Our target is a bacterial protein, the Activator of Hsp90 ATPase homologue 1/2-like C-terminal domain-containing protein.

Here is its sequence: MTEMVVSESLERSAKLKTRSHIHEELFDVTPEGMFGILVTPSAICKWWGATQAIVLPKKGGIWAAAWGDEDDPDYVSSATLLEFDPPRRLTMKYGEYHAKSGQLPFRFSEDAITIFSIMEAEKGCTLRVEQTGFPADAAADDFYDACKTGWKNTFIGIRNYFNENPPK

And here is the starting nanobody, numbered sequentially along the chain: QVKLEESGGGLVQAGGSLRLSCAASGRTDSLDIMGWFRQTPGKERELVAAISLLGGDTHYADSVKGRFTISRDNAKSTVYLQMNSLKPEDTAVYYCAAMHGSVGLPYWGPGTQVTVSS

This is the structural model for those sequences.
Amino acid sequence: MTEMVVSESLERSAKLKTRSHIHEELFDVTPEGMFGILVTPSAICKWWGATQAIVLPKKGGIWAAAWGDEDDPDYVSSATLLEFDPPRRLTMKYGEYHAKSGQLPFRFSEDAITIFSIMEAEKGCTLRVEQTGFPADAAADDFYDACKTGWKNTFIGIRNYFNENPPK
Amino acid sequence: QVKLEESGGGLVQAGGSLRLSCAASGRTDSLDIMGWFRQTPGKERELVAAISLLGGDTHYADSVKGRFTISRDNAKSTVYLQMNSLKPEDTAVYYCAAMHGSVGLPYWGPGTQVTVSS
């Protein structure tokens, strides 16, 4: 039996001195509805808490978002959309990253990406999120584990968004 | 626009206790995790404890489990670290951190010194 995707990601990350974390949950919405909120700026501002977002929804397009004050953001992040395959897959390669309060106690690799995969299910879809570039060394284990909690909370935000904005 | 302030650090004998506080102010509505890191000279900051601001779930480094307790008071936008049974190896600067975890956006406090004497 092929081991869980997490096991393969950890092995690959150790070889490259990075690792990924993976989060997967079932949602009672269509794949198209789920994909839509990943690339719709007004939705991103609600489920992910951005104050601004800009998306050119195509392969090679720009994804950018800011958090904090509208005129003086605390955090700005941008990415290039390496894969844009609605309604199944969105891959973001990070580019610009600016945070006023400072960096995390580690650096993401230059090739850090976020992969959103949406798999049709009998009732709705499964959203799978993989984020790469975390340090693989044992000194980062506790921080890596704590960061995984953030996606649990973000998935709650996604459920709240759909409760308040049912797909048409 | 998030500002964090730590308090409660100081000098204590081994076996003693301290309680750290971290008050968050400003635009705190995007924060989903708060926690404590510590750093000794020449080493990277290491996580000590974290708490989810939405669900209250906690996480502790193995080195402090059973001795340290993280808690929160959402009404005051404050988290606490109760440190019991302190050891000399707990000596460090303790930093409060707040994060939007899925984005990886950190905010840091200026740090508070904890010194545990034998």

Every structure and every change in binding we discuss is a computed prediction, not a laboratory measurement.

We begin in the binder's CDR1 with Ile33→Gln. The isoleucine rests against Thr149, on a helix of the target. The predicted effect is strongly negative, and the starting design remains the parent sequence, the best so far and the one we mutate next. No reliable bound structure emerges, so we can only infer that a polar amide is a poor substitute for this compact, nonpolar side chain.

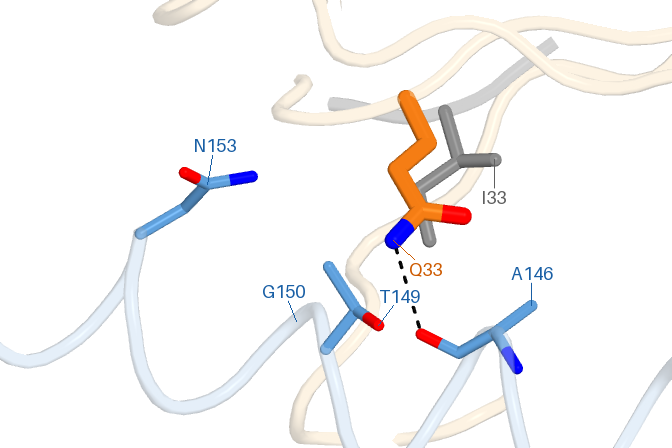
Ile33→Gln, with the old side chain in gray, the new one in orange, and target residues Ala146, Thr149, Gly150 and Asn153 in blue. In every panel, a dashed line is a polar contact in that particular model; the text goes by what most predictions agree on, which may be fewer bonds.

In CDR2, Leu54→His replaces a leucine that lies against the target's Asn153, a turn further along that helix. This mutation is predicted to be deleterious, and we keep the leucine. The variant cannot be placed with confidence; perhaps a rigid, polar ring fits the helix surface less easily.

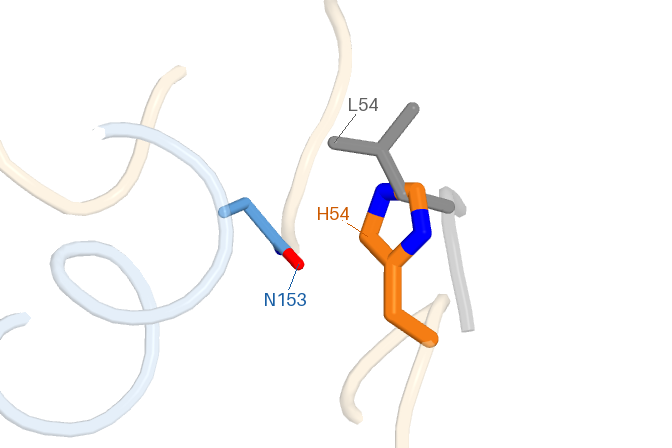
Leu54→His beside target residue Asn153.

Now to CDR3 and Val103→Gly. The valine sits among the target's Trp48, Trp67 and Tyr75, and its backbone hydrogen-bonds to that tyrosine. Glycine is predicted to be highly deleterious, so the parent sequence stands. We get no trustworthy arrangement of the complex, but removing the side chain probably leaves those aromatic rings uncovered and loosens the loop.

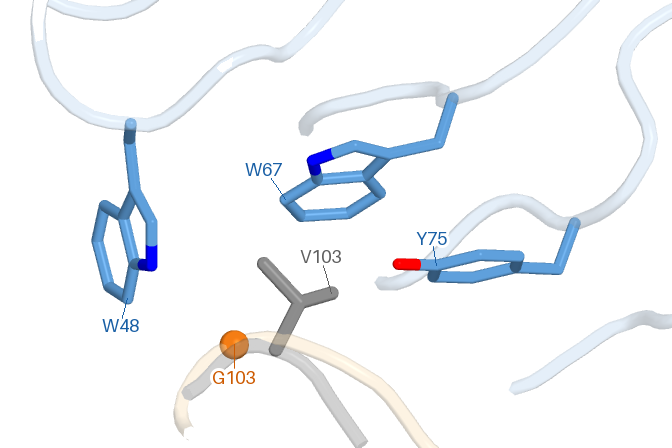
Val103→Gly among target residues Trp48, Trp67 and Tyr75.

Nearby in the same loop is Gly101→Ile, where the glycine only grazes the target's Cys147 and Gly150. The predicted effect is positive, and this variant becomes the parent sequence. Isoleucine presses against both residues and also reaches the target's Phe143. Elsewhere, binder Met99 picks up target Pro105, and binder Pro106 picks up target Gln103. The likely explanation is that a hydrophobic side chain fills space that glycine leaves empty.

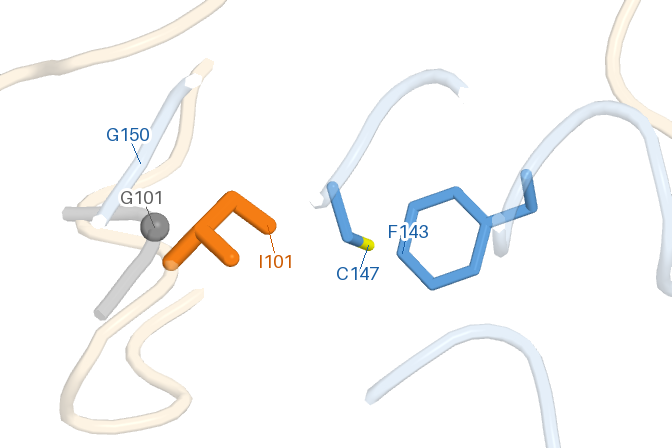
Gly101→Ile with target residues Phe143, Cys147 and Gly150.

Leu105→Gln changes a CDR3 leucine that leans on Trp67 and Tyr75, both on strands of the target. It is predicted to be strongly deleterious, and we set it aside. The binding geometry becomes uncertain. Since the two side chains are similar in size, the trouble is plausibly polarity against an aromatic surface.

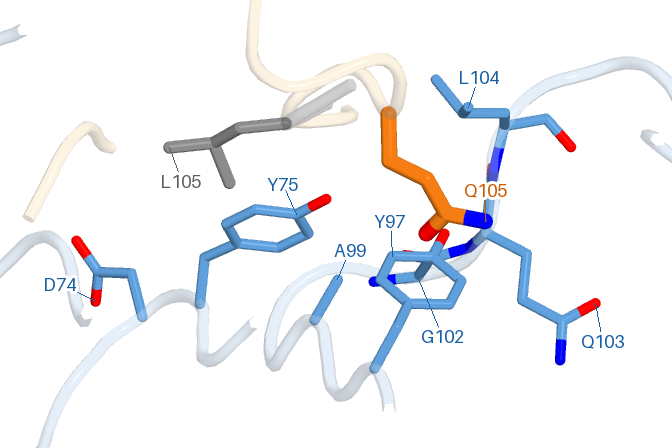
Leu105→Gln, overlaid on the parent's pose, with target residues including Asp74, Tyr75, Tyr97 and Leu104.

We return to CDR1 for Ile33→Tyr. In the current parent sequence, this isoleucine touches the target's Ala146. The predicted effect is sharply negative, so isoleucine stays, and there is no dependable complex to inspect. Taken with the glutamine result, this suggests that the helix face suits a modest aliphatic group better than a longer or more polar one.

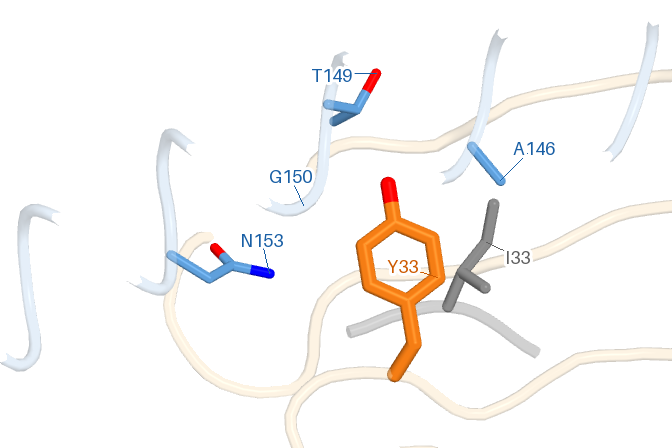
Ile33→Tyr near target residues Ala146, Thr149, Gly150 and Asn153.

Next is Gly104→Tyr in CDR3. The glycine makes only glancing contact with the target's Tyr75 and Leu104. Tyrosine is predicted to be beneficial, and it joins Ile101 in the parent sequence. Its ring settles among target residues Tyr94, Leu104, Phe108, Ala112, Gln131 and Phe134. It also hydrogen-bonds to the backbone of target Thr132, while its own backbone bonds to target Tyr97. It appears to fill a largely hydrophobic pocket that offers a partner for its hydroxyl.

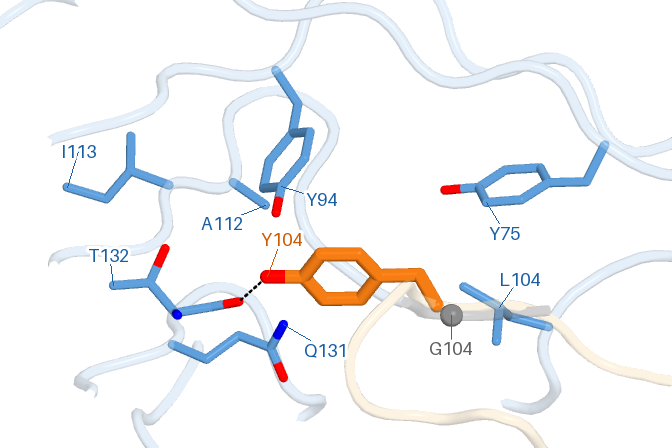
Gly104→Tyr with target residues including Tyr94, Leu104, Ala112, Gln131 and Thr132.

Met99→Glu alters a CDR3 methionine that lies against the target's Pro105 and Phe143. Here the predicted effect is large and negative, and we retain methionine. The glutamate variant has no well-defined placement. Presumably a carboxylate pays heavily for shedding water beside these nonpolar rings.

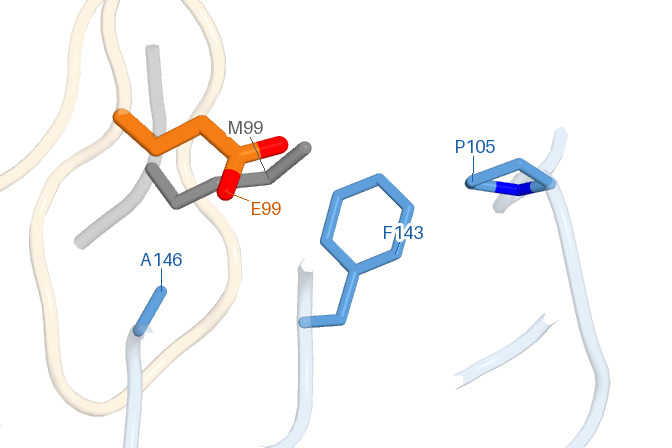
Met99→Glu with target residues Pro105, Phe143 and Ala146.

At the other end of CDR3 we have Tyr107→Asp. The tyrosine contacts the target's Asp74 and Ser101. This mutation is predicted to be strongly deleterious and is not carried forward. Aspartate does form a hydrogen bond to target Tyr75, but the binder shifts. Its Arg27 gains contact with target Gly68 and its Ser52 with target Asn153, while in its framework Phe37 loses target Pro105 and Phe143, and Leu47 also loses Phe143. Loss of the ring may be responsible, perhaps aggravated by repulsion from the target's Asp74.

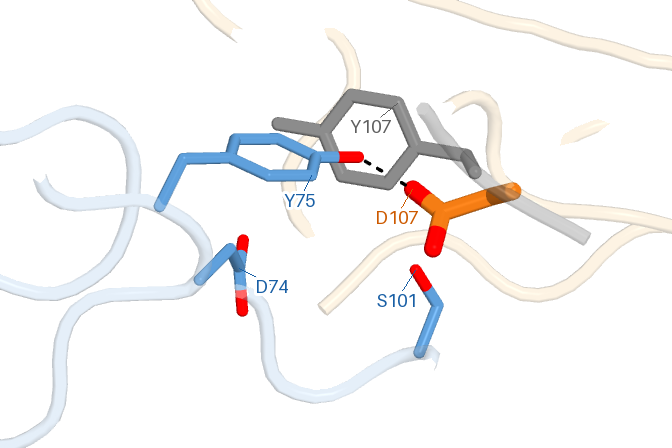
Tyr107→Asp with target residues Asp74, Tyr75 and Ser101.

Tyr104→His puts a different ring where the binder's tyrosine meets the target's Tyr94, Phe108 and Phe134 and bonds to the backbone of Thr132. The predicted effect is strongly negative, leaving the parent sequence unchanged. The complex is too uncertain to read contacts from. Histidine is shorter and more polar, so it probably suits the pocket's hydrophobic walls poorly.

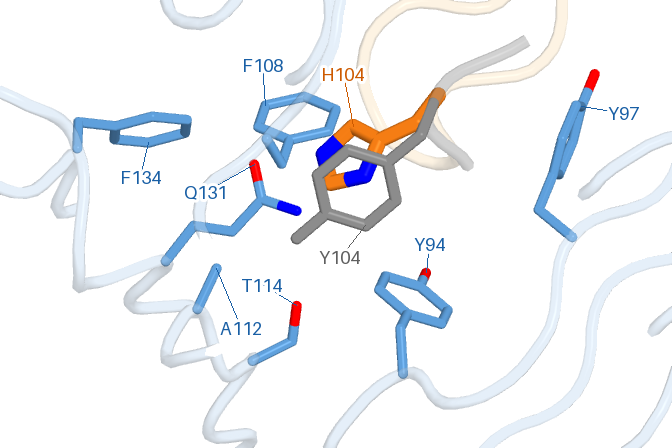
Tyr104→His with target residues including Tyr94, Phe108, Gln131 and Phe134.

Tyr104→Leu offers that same pocket an aliphatic side chain in place of the tyrosine. It is predicted to be deleterious, though less so than histidine, and tyrosine stays. Leucine keeps contact with target Leu104, Phe108 and Phe134, along with the backbone bond to Tyr97, but no longer reaches the target's Tyr94, Ala112, Gln131 or Thr132. Binder Met99 also loses target Pro105, and binder Val103 loses its backbone bond to target Tyr75. Hydrophobicity seems to do part of the job, with tyrosine's reach and hydroxyl adding more.

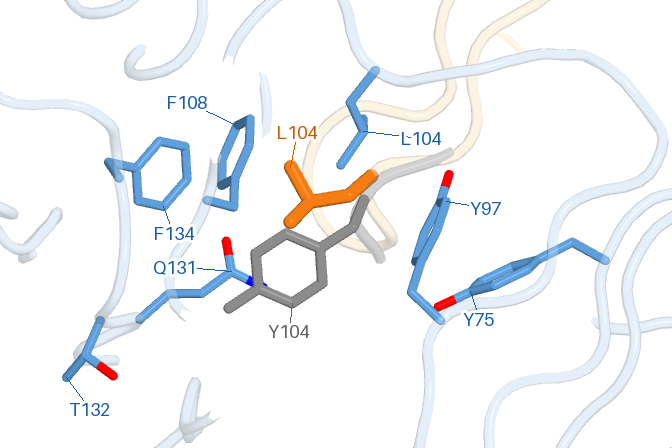
Tyr104→Leu with target residues including Tyr97, Leu104, Phe108 and Phe134.

Now consider His100→Gln, also in CDR3. The histidine hydrogen-bonds to the backbone of the target's Trp48. Glutamine is predicted to be beneficial, and we carry it into the parent sequence. It preserves that bond and adds one to target Trp67. New backbone bonds also link binder Gln1 to target Asp74 and binder Ile101 to target Gln131, while the backbone of binder Tyr104 switches from target Tyr97 to Tyr75. The flexible amide may satisfy both tryptophans and let the loop settle more favorably.

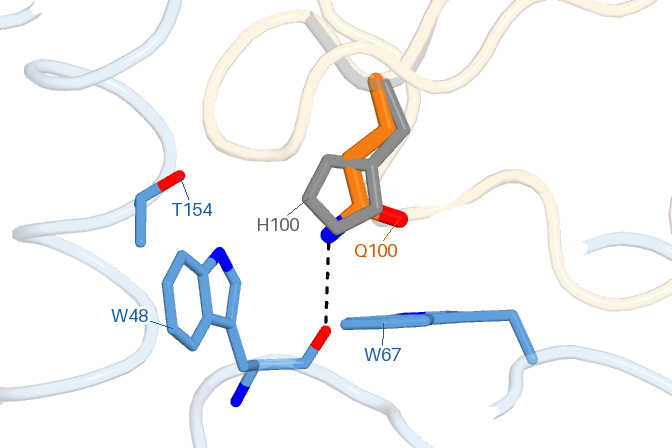
His100→Gln with target residues Trp48, Trp67 and Thr154.

With Tyr107→Gln, an uncharged amide replaces the binder tyrosine that now rests on the target's Asp74. The predicted effect is heavily negative, so we keep the tyrosine. No convincing binding mode appears. Because glutamine and aspartate both fare badly, charge repulsion cannot be the whole story, and the aromatic ring itself probably matters.

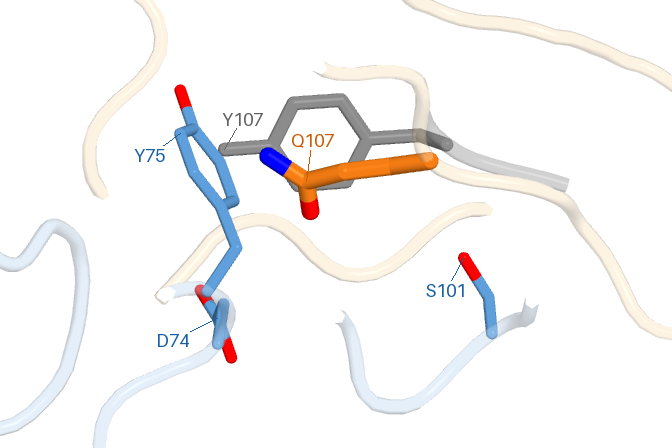
Tyr107→Gln with target residues Asp74, Tyr75 and Ser101.

Ile101→Leu swaps one isomer for another. The isoleucine currently touches the target's Phe134 and Cys147, with a backbone bond to target Gln131. The swap is predicted to be strongly deleterious, and isoleucine stays. Leucine lies along the target's helix, against Phe143, Ala146, Cys147 and Gly150, without the Phe134 and Gln131 interactions. The binder's Asp32, Ser102 and Tyr104 gain contacts, but hydrogen bonds from its Leu31, Ser52 and Tyr104 to target Asn153, Ala146 and Tyr75, respectively, disappear. Branching close to the backbone may be what seats this part of the loop.

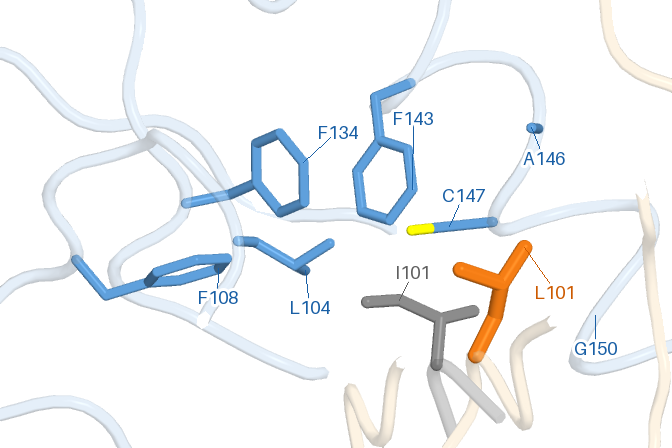
Ile101→Leu with target residues including Phe134, Phe143, Ala146, Cys147 and Gly150.

Leu105→Ile makes the reverse swap, at the binder leucine that covers the target's Trp67 and Tyr75. It is predicted to be neutral, and the parent sequence keeps leucine. Isoleucine touches the same rings, which suggests that this site cares more about hydrophobicity than branching. Binder Leu31 and Ser52 lose their hydrogen bonds here too, and binder Val103 loses its packing against target Tyr75, so those lost bonds alone are unlikely to explain the result at position 101.

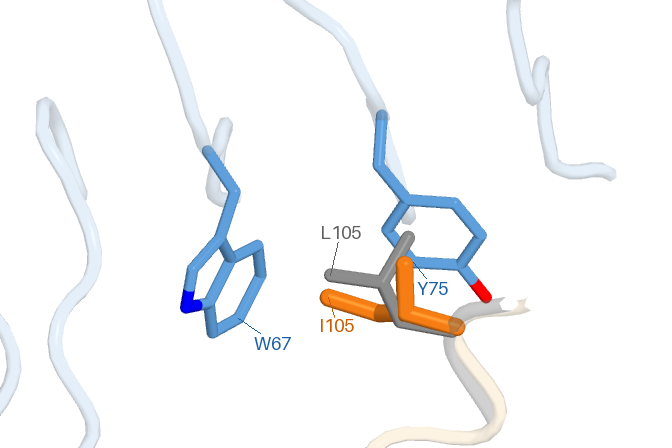
Leu105→Ile with target residues Trp67 and Tyr75.

Val103→Asp revisits the binder valine nestled among the target's Trp48, Trp67 and Tyr75. Its predicted effect is strongly negative, and valine remains. As with glycine, the bound structure is unresolved. Both mutations remove nonpolar surface, and aspartate probably adds the cost of burying a charge.

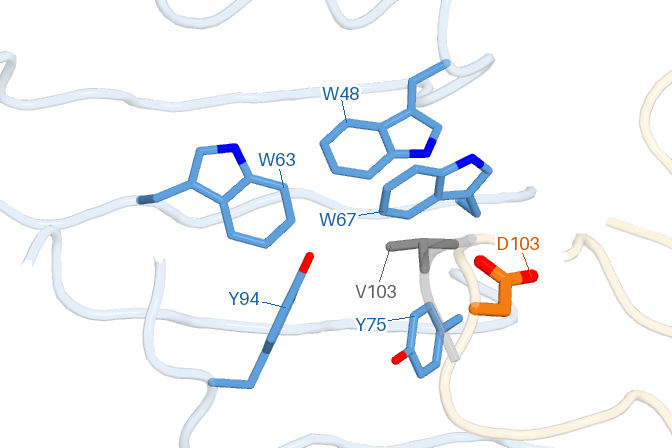
Val103→Asp, overlaid on the parent's pose, with target residues Trp48, Trp63, Trp67, Tyr75 and Tyr94.

The best design overall therefore carries His100→Gln, Gly101→Ile and Gly104→Tyr. It is predicted to be a large improvement on the start, with a confidently modelled interface.

Here is its sequence: QVKLEESGGGLVQAGGSLRLSCAASGRTDSLDIMGWFRQTPGKERELVAAISLLGGDTHYADSVKGRFTISRDNAKSTVYLQMNSLKPEDTAVYYCAAMQISVYLPYWGPGTQVTVSS

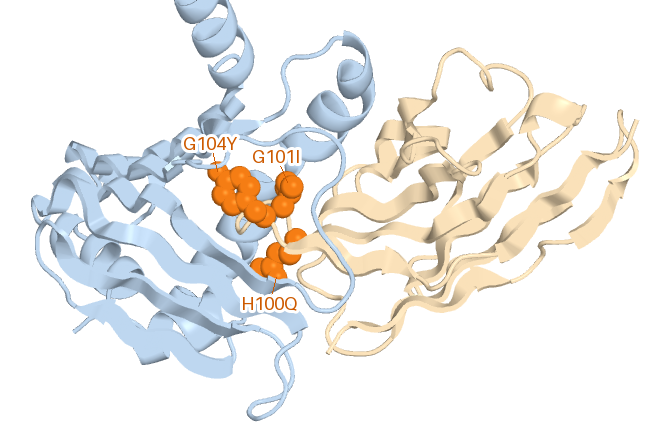
The final complex, with the target in pale blue, the binder in pale orange, and the side chains that differ from the start as orange spheres.

So what does this target want from a binder? The predictions favor a CDR3 that fills its hydrophobic recesses while satisfying nearby hydrogen-bonding groups. That means glutamine at 100, isoleucine specifically at 101, and tyrosine at 104, with the length to reach the target's Thr132. They also favor valine at 103 and leucine or isoleucine at 105 against the target's aromatic patch, a nonpolar methionine at 99, and the tyrosine ring at 107. Along the target's helix, they prefer the binder's aliphatic Ile33 and Leu54. The binder's Ser102 and framework residues Phe37, Leu47 and Trp108 also sit in the modelled interface, though no variant tests them.

The predictions argue against acidic side chains at binder positions 99, 103 and 107, glutamine at 33, 105 and 107, histidine at 54 and 104, and a bulky tyrosine at 33. They disfavor glycine at 101, 103 and 104. And at 101 and 104, where even leucine falls short, they call for a matching shape as well as hydrophobic character.